Side-chain swaps in a minibinder against a Parcubacteria methyltransferase domain

The target was a methyltransferase domain-containing protein from the Parcubacteria group.

Target sequence: MPFLHPSIVTQYLEILPGMRIADFGCGSGHWAIILARAVGSSGTVFAIDVQESALEATRAQARLAHITNVETIRGNVEVPGATMLKDRTVDAVMISNMLFQADEKEKVAGEAARIIKPGGRLFLIDWDPATEQTTPSLGPPLAQRMTRQDAEQLFTSKGFHFEKEFNAGSHHYGLIFRI

Starting binder sequence: MDFESEEYEEFERALRRFFEVRPRRLKKMIEGRSLEDLIRAAYEEYKRLGYTDPQEFFRNIYG

Modelled complex:
Amino acid sequence: MPFLHPSIVTQYLEILPGMRIADFGCGSGHWAIILARAVGSSGTVFAIDVQESALEATRAQARLAHITNVETIRGNVEVPGATMLKDRTVDAVMISNMLFQADEKEKVAGEAARIIKPGGRLFLIDWDPATEQTTPSLGPPLAQRMTRQDAEQLFTSKGFHFEKEFNAGSHHYGLIFRI
Amino acid sequence: MDFESEEYEEFERALRRFFEVRPRRLKKMIEGRSLEDLIRAAYEEYKRLGYTDPQEFFRNIYG
């Protein structure tokens, strides 16, 4: 399948009403809006980005979609504590299309491990280095992409356990970890 | 009349705008390549996958 419908992906991830979810490197808010709809008005999405322009775009998208449960946070997830979220306060963290560009990947993983409740989950979506389907590539150079093994080692080092892989489209892989 | 040329130009402008709020990500995406090469590759995939809305494609592929 060249791309996945958001409602199908959120079912694979078992996103439940009332969940509190942090979106690391939220960009223009694509996942923040999808997740905010899935958790419903009783839940919350914390959309986190270092770029104020990304947060402005996220807020604009939420307003257009009539979404009121997205809270934006300006912070660098590569800096411990910079999310301003308390220990063990969210049910899950989403990391989509940002980990490959992070210089301090272990600190990103550590911040996720800090804020996720016991038994909570991490969702990782990133560029698949095992499959290149265009020439020239529409994604980052292969050398900059994380392998599944590298991602598994990274998050395992922070106390996560790999749970399963899911279909994130033809250019990406999706991994679920539990802590 | 060349509708594909107009479509490509509109796609190109939309993708450049999509990345304007993500300058650091764009820099990492094109390291060692031209932005024009990335845009053309994206357009070819957009057409191959049968998309008709560039913003939907950008969100699904680039986040």

All structures and binding outcomes described here are predictions, with no affinity measurements behind them.

Pro23→Asp left the modelled interface about where it had been. In helix 2 of the binder, proline and aspartate alike only grazed the target's Gln51. The backbone of binder Ile61 gained a hydrogen bond to target Asn97, and that of binder Gly63 gained bonds to target Ser96 and Asn97, without any net benefit. The starting design remained the parent, the best design so far and the basis for further swaps.

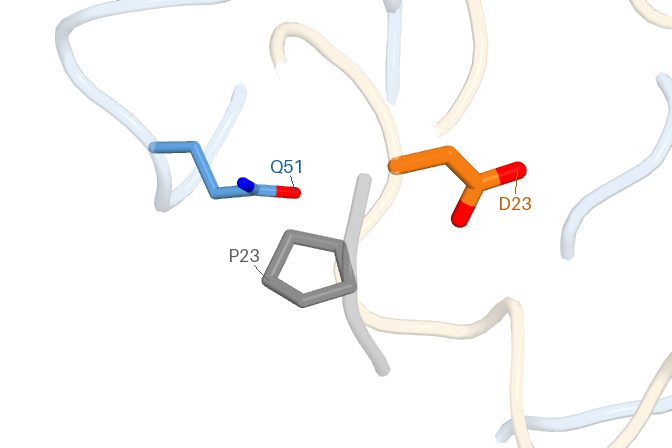
Pro23→Asp beside target Gln51, with the old binder laid onto the new pose, the old side chain in gray, the new one in orange and the target in blue. Here and below, any dashes link polar atoms that lie close in one sampled model; the text counts only contacts that most of the models share.

Glu45→Gln was predicted neither to stabilize nor to destabilize the complex. The glutamate, in helix 3, had rested against target Thr134, Leu138 and His171 and hydrogen-bonded to the histidine. Glutamine kept the first two contacts but lost His171, while new packing appeared elsewhere, including binder Leu49 against target Phe3. Either the histidine bond was worth little or the other shifts offset its loss. The swap was not kept.

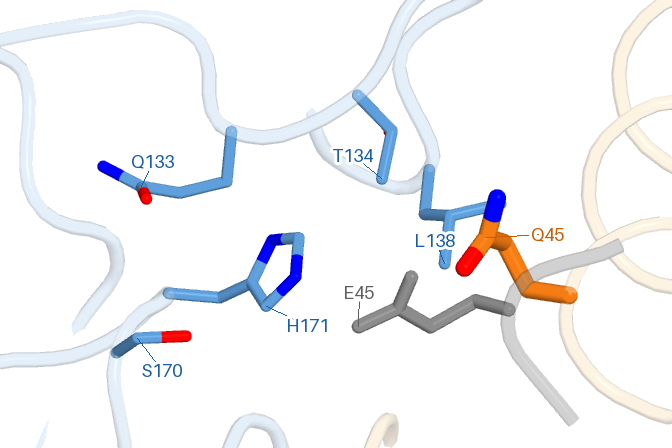
Glu45→Gln with target Thr134, Leu138 and His171.

With Arg25→Leu/Tyr62→Glu, the modelled interface deteriorated sharply. In the parent, Arg25 of helix 2 lay against target Asn97 and Gln101, and Tyr62 of helix 4 met target Trp127 and Leu138 while hydrogen-bonding to the Leu138 backbone. The new design could not be placed reliably on the target. Putting a hydrocarbon among polar amides and a charge beside hydrophobic residues could each have been costly, but their effects could not be separated. Both were discarded.

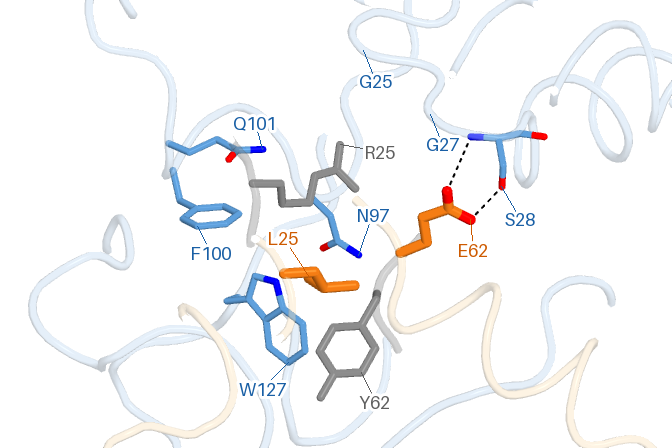
Arg25→Leu/Tyr62→Glu with target Asn97, Phe100, Gln101 and Trp127.

Phe18→Leu, in helix 1, was predicted to destabilize the complex. Both side chains made only marginal contact with target Ser28, so direct contacts did not explain the result. Binder Val21 shifted from target Ser53 to Ala54, and binder Ala41 lost its packing with target Leu138. The larger ring may have helped hold the binder's own helices in position, and it was retained.

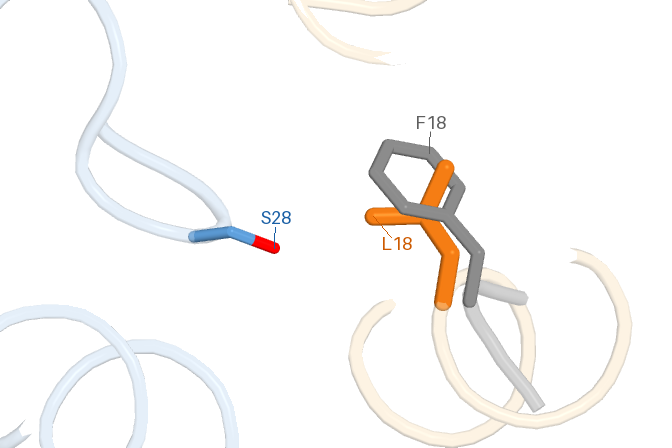
Phe18→Leu near target Ser28.

The modelled interface deteriorated under Phe57→Leu/Arg59→Phe, both in helix 4. Leucine gave up the faint contact that Phe57 had with target Leu138, while Phe59 leaned on target His30 as the arginine had. The binder picked up packing against target Phe3 and Phe100 but lost some at Pro136 and His171. Neither swap could be blamed alone, and the parent stayed as it was.

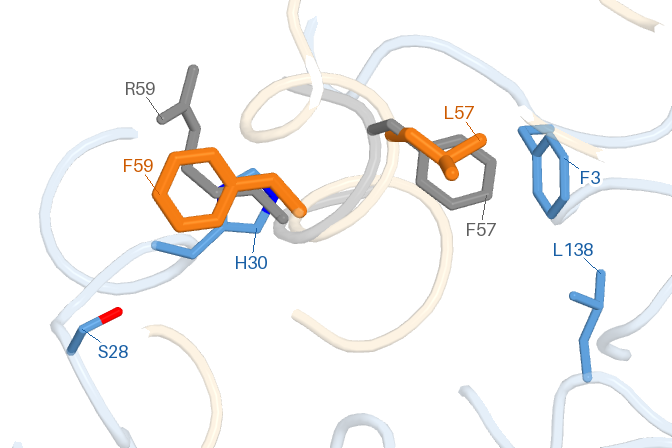
Phe57→Leu/Arg59→Phe with target Phe3, Ser28, His30 and Leu138.

Asp37→Tyr/Ala42→Glu was predicted to destabilize the complex severely. These helix 3 positions faced a target loop, with Asp37 against its Pro136 and Ala42 just reaching its Leu138. No trustworthy bound arrangement emerged for the new design, so its contacts were unknown. Both swaps added bulk, which suggested crowding between helix and loop, and the pair was dropped.

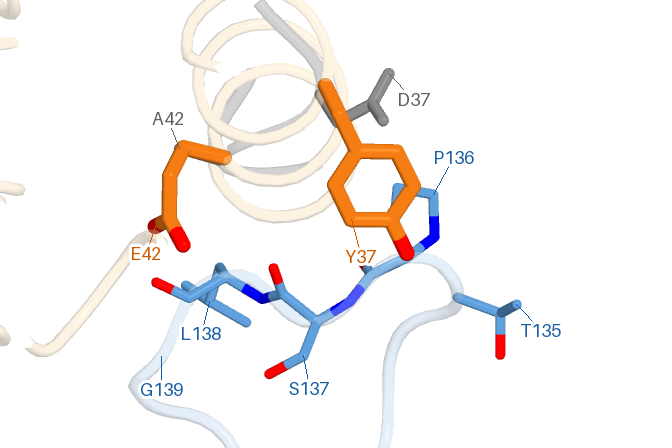
Asp37→Tyr/Ala42→Glu laid onto the parent's pose, with target Thr135 through Gly139.

Arg59→Asn improved the modelled interface. Asparagine preserved the contact with target His30, and packing was added elsewhere: binder Val21 with target Ala54, binder Arg25 with target Phe100, and binder Lys28 with target Gln144. A short, neutral, polar side chain may have fitted beside the histidine more easily than a long, charged one, letting the rest of the binder settle. This design became the parent.

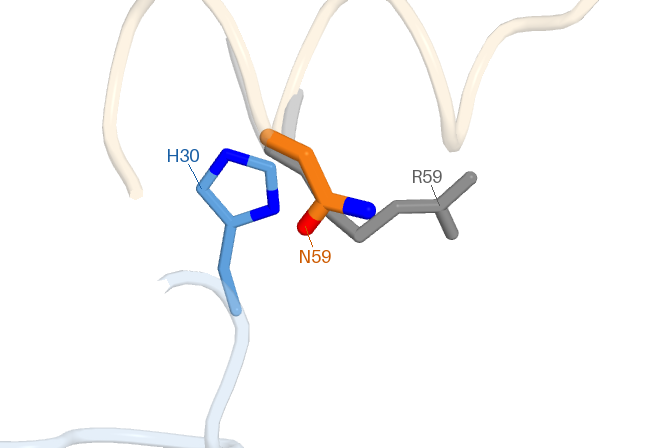
Arg59→Asn beside target His30.

Lys28→Arg made no appreciable difference to the predicted stability of the complex. From helix 2, either residue lay against target Gln101 and formed a salt bridge with target Asp103. Arginine lost the packing and backbone hydrogen bond with target Gln144, while binder Met29 gained contact with target Trp127. The shared positive charge seemed to matter more than the shape carrying it. Lysine stayed.

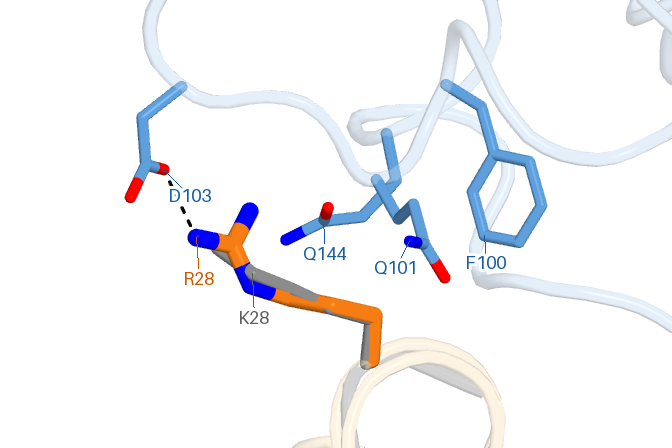
Lys28→Arg with target Phe100, Gln101, Asp103 and Gln144.

The design carrying Pro23→Leu/Leu38→Tyr was predicted to destabilize the complex. Leu23 lost the proline's packing against target Gln51. Tyr38, in helix 3, still touched target Leu138 and added a hydrogen bond to its backbone, but binder Lys28 let go of target Gln144 and binder Ala41 of target Pro136. The bulkier ring may have displaced its neighbours, or losing proline may have loosened the start of helix 2. Neither swap was carried forward.

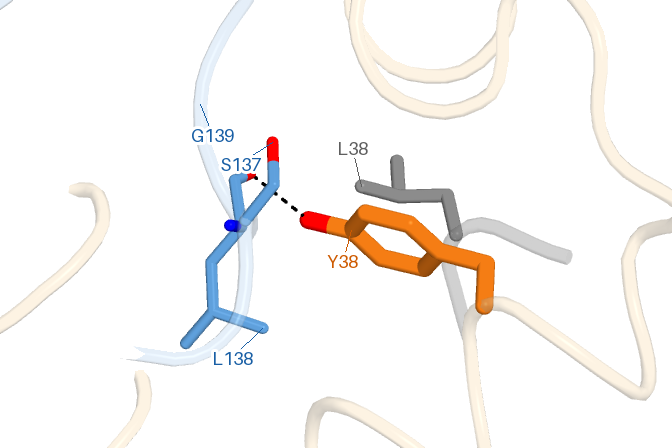
Leu38→Tyr with target Ser137, Leu138 and Gly139.

Asn59→Phe caused the modelled interface to deteriorate. Phenylalanine reached target Trp31 as well as His30, yet binder Tyr51 lost its contact with target Pro2. Since asparagine had now outperformed both arginine and phenylalanine, the position appeared to suit a compact polar residue, even when a larger one touched more of the target. Asn59 was retained.

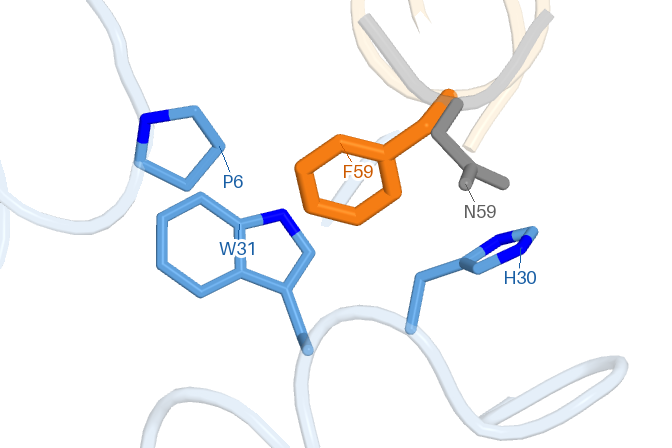
Asn59→Phe with target Pro6, His30 and Trp31.

On its own, Ala42→Glu was predicted to destabilize the complex greatly. Glutamate pressed against target Leu138, which alanine had only brushed. Meanwhile binder Leu38 lost its packing with that leucine, binder Ala41 with target Pro136, and binder Met29 with target Phe100. A larger, charged group had probably intruded on a close hydrophobic fit. The swap was rejected, and it offered a plausible cause for the earlier Asp37→Tyr/Ala42→Glu result, though the effect of Tyr37 remained unknown.

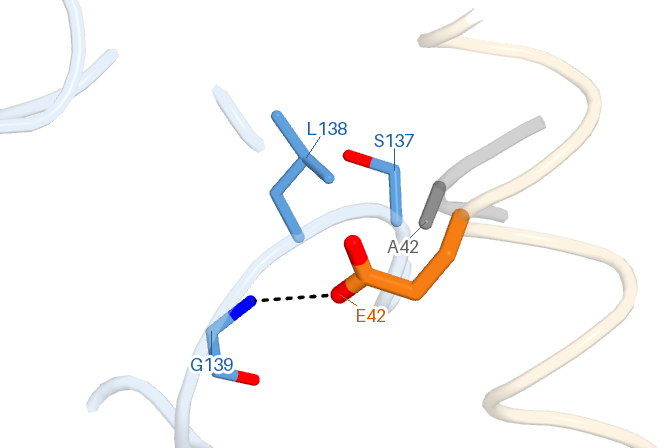
Ala42→Glu with target Ser137, Leu138 and Gly139.

With Arg33→Gln/Gly63→Ser, the modelled interface improved. In the loop after helix 2, Arg33 had hydrogen-bonded to the backbone of target Ser137 and Gly139; glutamine kept only the Ser137 bond but also packed against that residue. At the binder's C terminus, serine preserved glycine's backbone bonds to target Ser96 and Asn97 and added contact with target His30. Binder Arg25 also traded packing with target Phe100 for Met98 and Gln101, and bonded to the backbone of target Gly25. A snugger fit at either position could have been responsible, so the credit belonged to the pair. Both swaps joined Asn59 in the new parent.

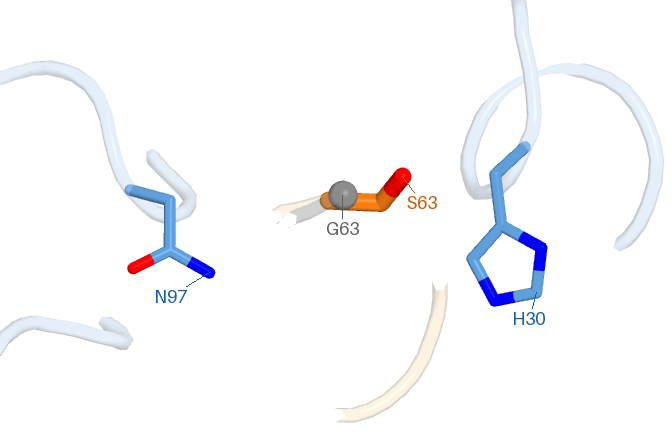
Gly63→Ser with target His30 and Asn97.

Glu20→Val/Asn60→Ser left the modelled interface essentially unchanged. Position 20, in helix 1, had no persistent contact with the target in either form. In helix 4, Asn60 had skimmed target Phe3, Leu4 and His172, and serine was similarly peripheral, exchanging Phe3 for Pro2. Binder Tyr51 lost a hydrogen bond to the backbone of target Pro2 at no evident cost. The pair was not adopted.

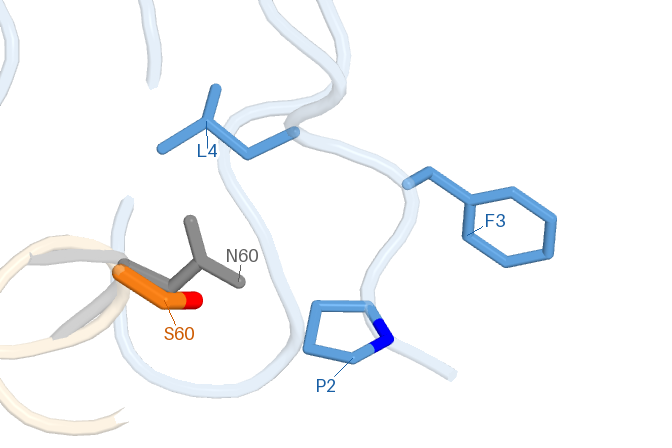
Asn60→Ser with target Pro2, Phe3 and Leu4.

Lys28→Arg/Ala42→Lys brought a large deterioration in the modelled interface. Arg28 kept the salt bridge to target Asp103 and added a bond to the backbone of target Gln101, while Lys42 reached beyond alanine to bond with the backbone of target Ser137 and Leu138. However, binder Arg24 lost its bond to target Gln101, and binder Arg25 lost its hold on target Gly25 and Met98. Because Arg28 had been harmless in an earlier parent, Lys42 was the likelier cause. Taken with Glu42, it pointed to a size limit that applied to either charge. The parent was kept.

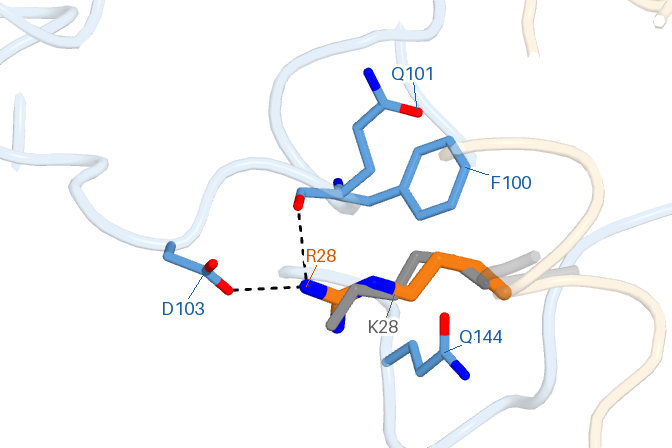
Lys28→Arg among target Phe100, Gln101, Asp103 and Gln144.

Ala41→Pro was predicted to destabilize the complex. Alanine had nestled against target Pro136, Ser137 and Leu138, and proline no longer met the leucine. Binder Gln33 also lost its hydrogen bond to target Ser137, and binder Glu45 its packing with target His171. Proline lacks the backbone amide hydrogen that a helix relies on, so it may have distorted helix 3 where it met the target. Alanine stayed.

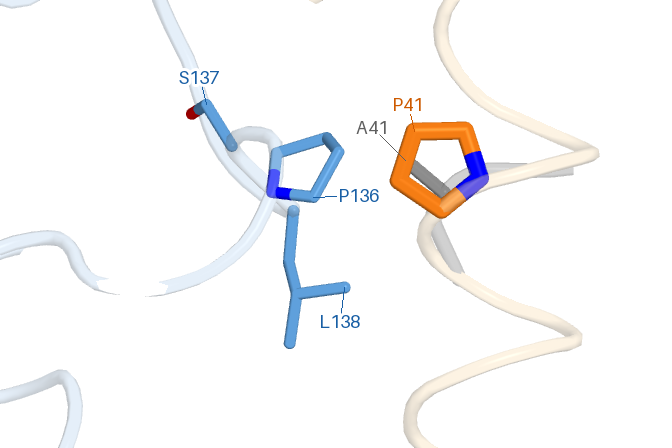
Ala41→Pro with target Pro136, Ser137 and Leu138.

The modelled interface held steady with Leu38→Met. Methionine covered target Leu138 as leucine had, although binder Lys28 lost its packing with target Gln144. A flexible hydrophobic side chain of similar size appeared to do the same job, but it offered no advantage and was not taken up.

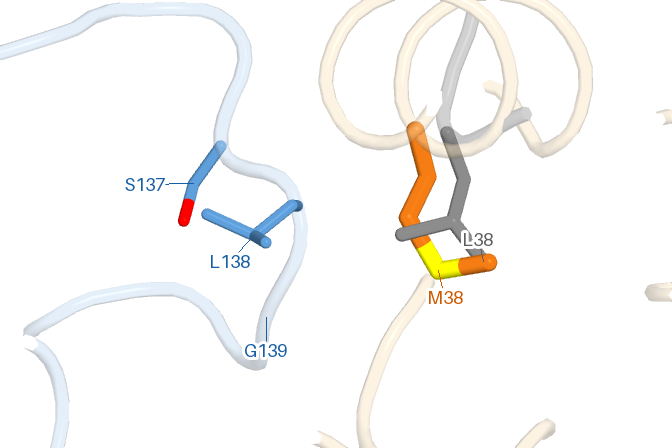
Leu38→Met with target Ser137, Leu138 and Gly139.

Glu56→Ala had little effect on predicted stability. The glutamate, in helix 4, had made only glancing contact with target Phe3, and alanine made no lasting contact at all. Binder Glu45 lost its packing with target His171. Position 56 seemed to contribute little to the interface, and the parent was unchanged.

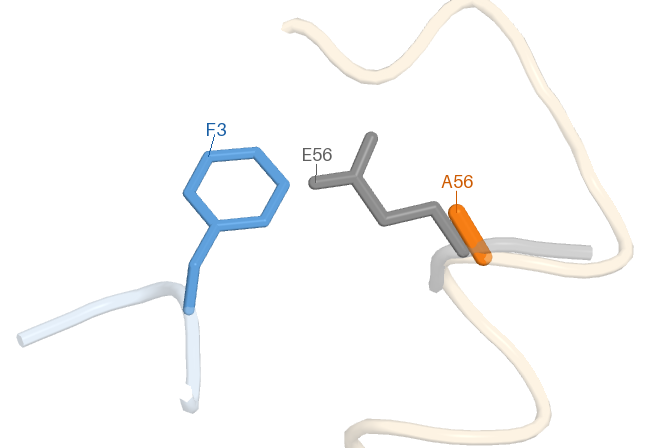
Glu56→Ala near target Phe3.

Val21→Arg/Ser63→Phe was predicted to destabilize the complex strongly. In helix 1, arginine gave up valine's packing against target Ser53 and Ala54, making a backbone hydrogen bond to target Gln51 instead. Phe63 retained serine's contacts and added target Gly27 and Trp31. Nearby, binder Arg22 lost its bond to target Ser28, while binder Pro23 and Arg24 lost packing with target Gln51 and Gln101, respectively. Either enlarged side chain could have pushed this stretch of the binder out of place, and both were discarded.

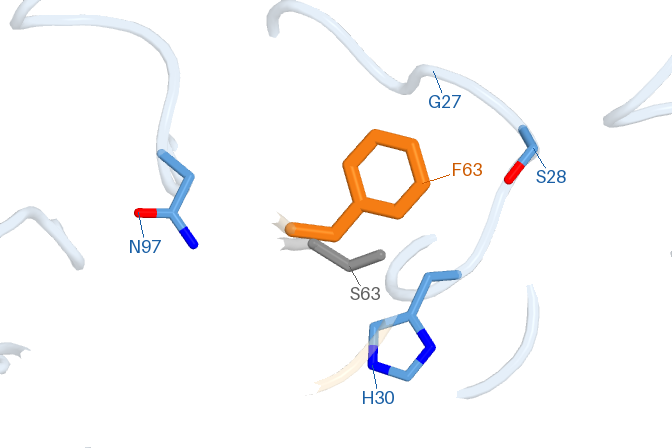
Ser63→Phe with target Gly27, Ser28, His30 and Asn97.

The best design overall carried Arg33→Gln/Arg59→Asn/Gly63→Ser. Its modelled interface was greatly improved over the starting design's and was predicted with confidence.

Final binder sequence: MDFESEEYEEFERALRRFFEVRPRRLKKMIEGQSLEDLIRAAYEEYKRLGYTDPQEFFNNIYS

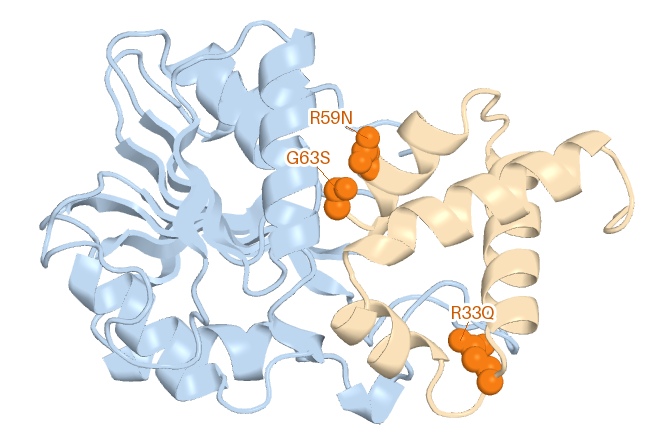
The whole final complex, with the target in pale blue, the binder in pale orange and the side chains that differ from the start as orange spheres.

The predictions favored a binder that fitted closely around the target loop from Pro136 to Pro140 and the aromatic Phe100 and Trp127. Binder Met29, Leu38, Ala41, Ile61 and Tyr62 supplied that largely hydrophobic surface, with Gln33 and Tyr62 bonding to the loop's backbone. Position 38 accepted leucine or methionine, while positions 41 and 42 did best as alanine. A polar patch was served by basic residues: binder Arg24 paired with target Glu78 and Asp103, binder position 28 reached Asp103 as lysine or arginine, and binder Arg25 bonded to the backbone of target Gly25 and Asn97. Beside target His30, the preferred design had small polar residues, Asn59 and Ser63, and it kept the compact Val21 against target Ser53 and Ala54. Many of these roles rested on contacts or paired swaps; of the three retained changes, only Asn59 was tested alone.

The predictions argued against long, charged side chains at binder position 42, proline at 41, phenylalanine at 59 and leucine in place of Phe18. On the weaker evidence of paired swaps, they also discouraged replacing Arg25 and Tyr62 with unlike residues, enlarging positions 21 and 63 together, and combining Leu23 with Tyr38. Binder positions 20, 45, 56 and 60 tolerated the swaps tried, as did position 23 with aspartate. Larger side chains repeatedly gained a local contact while established ones disappeared elsewhere, so the modelled complex favored modest side chains that left the surrounding fit intact.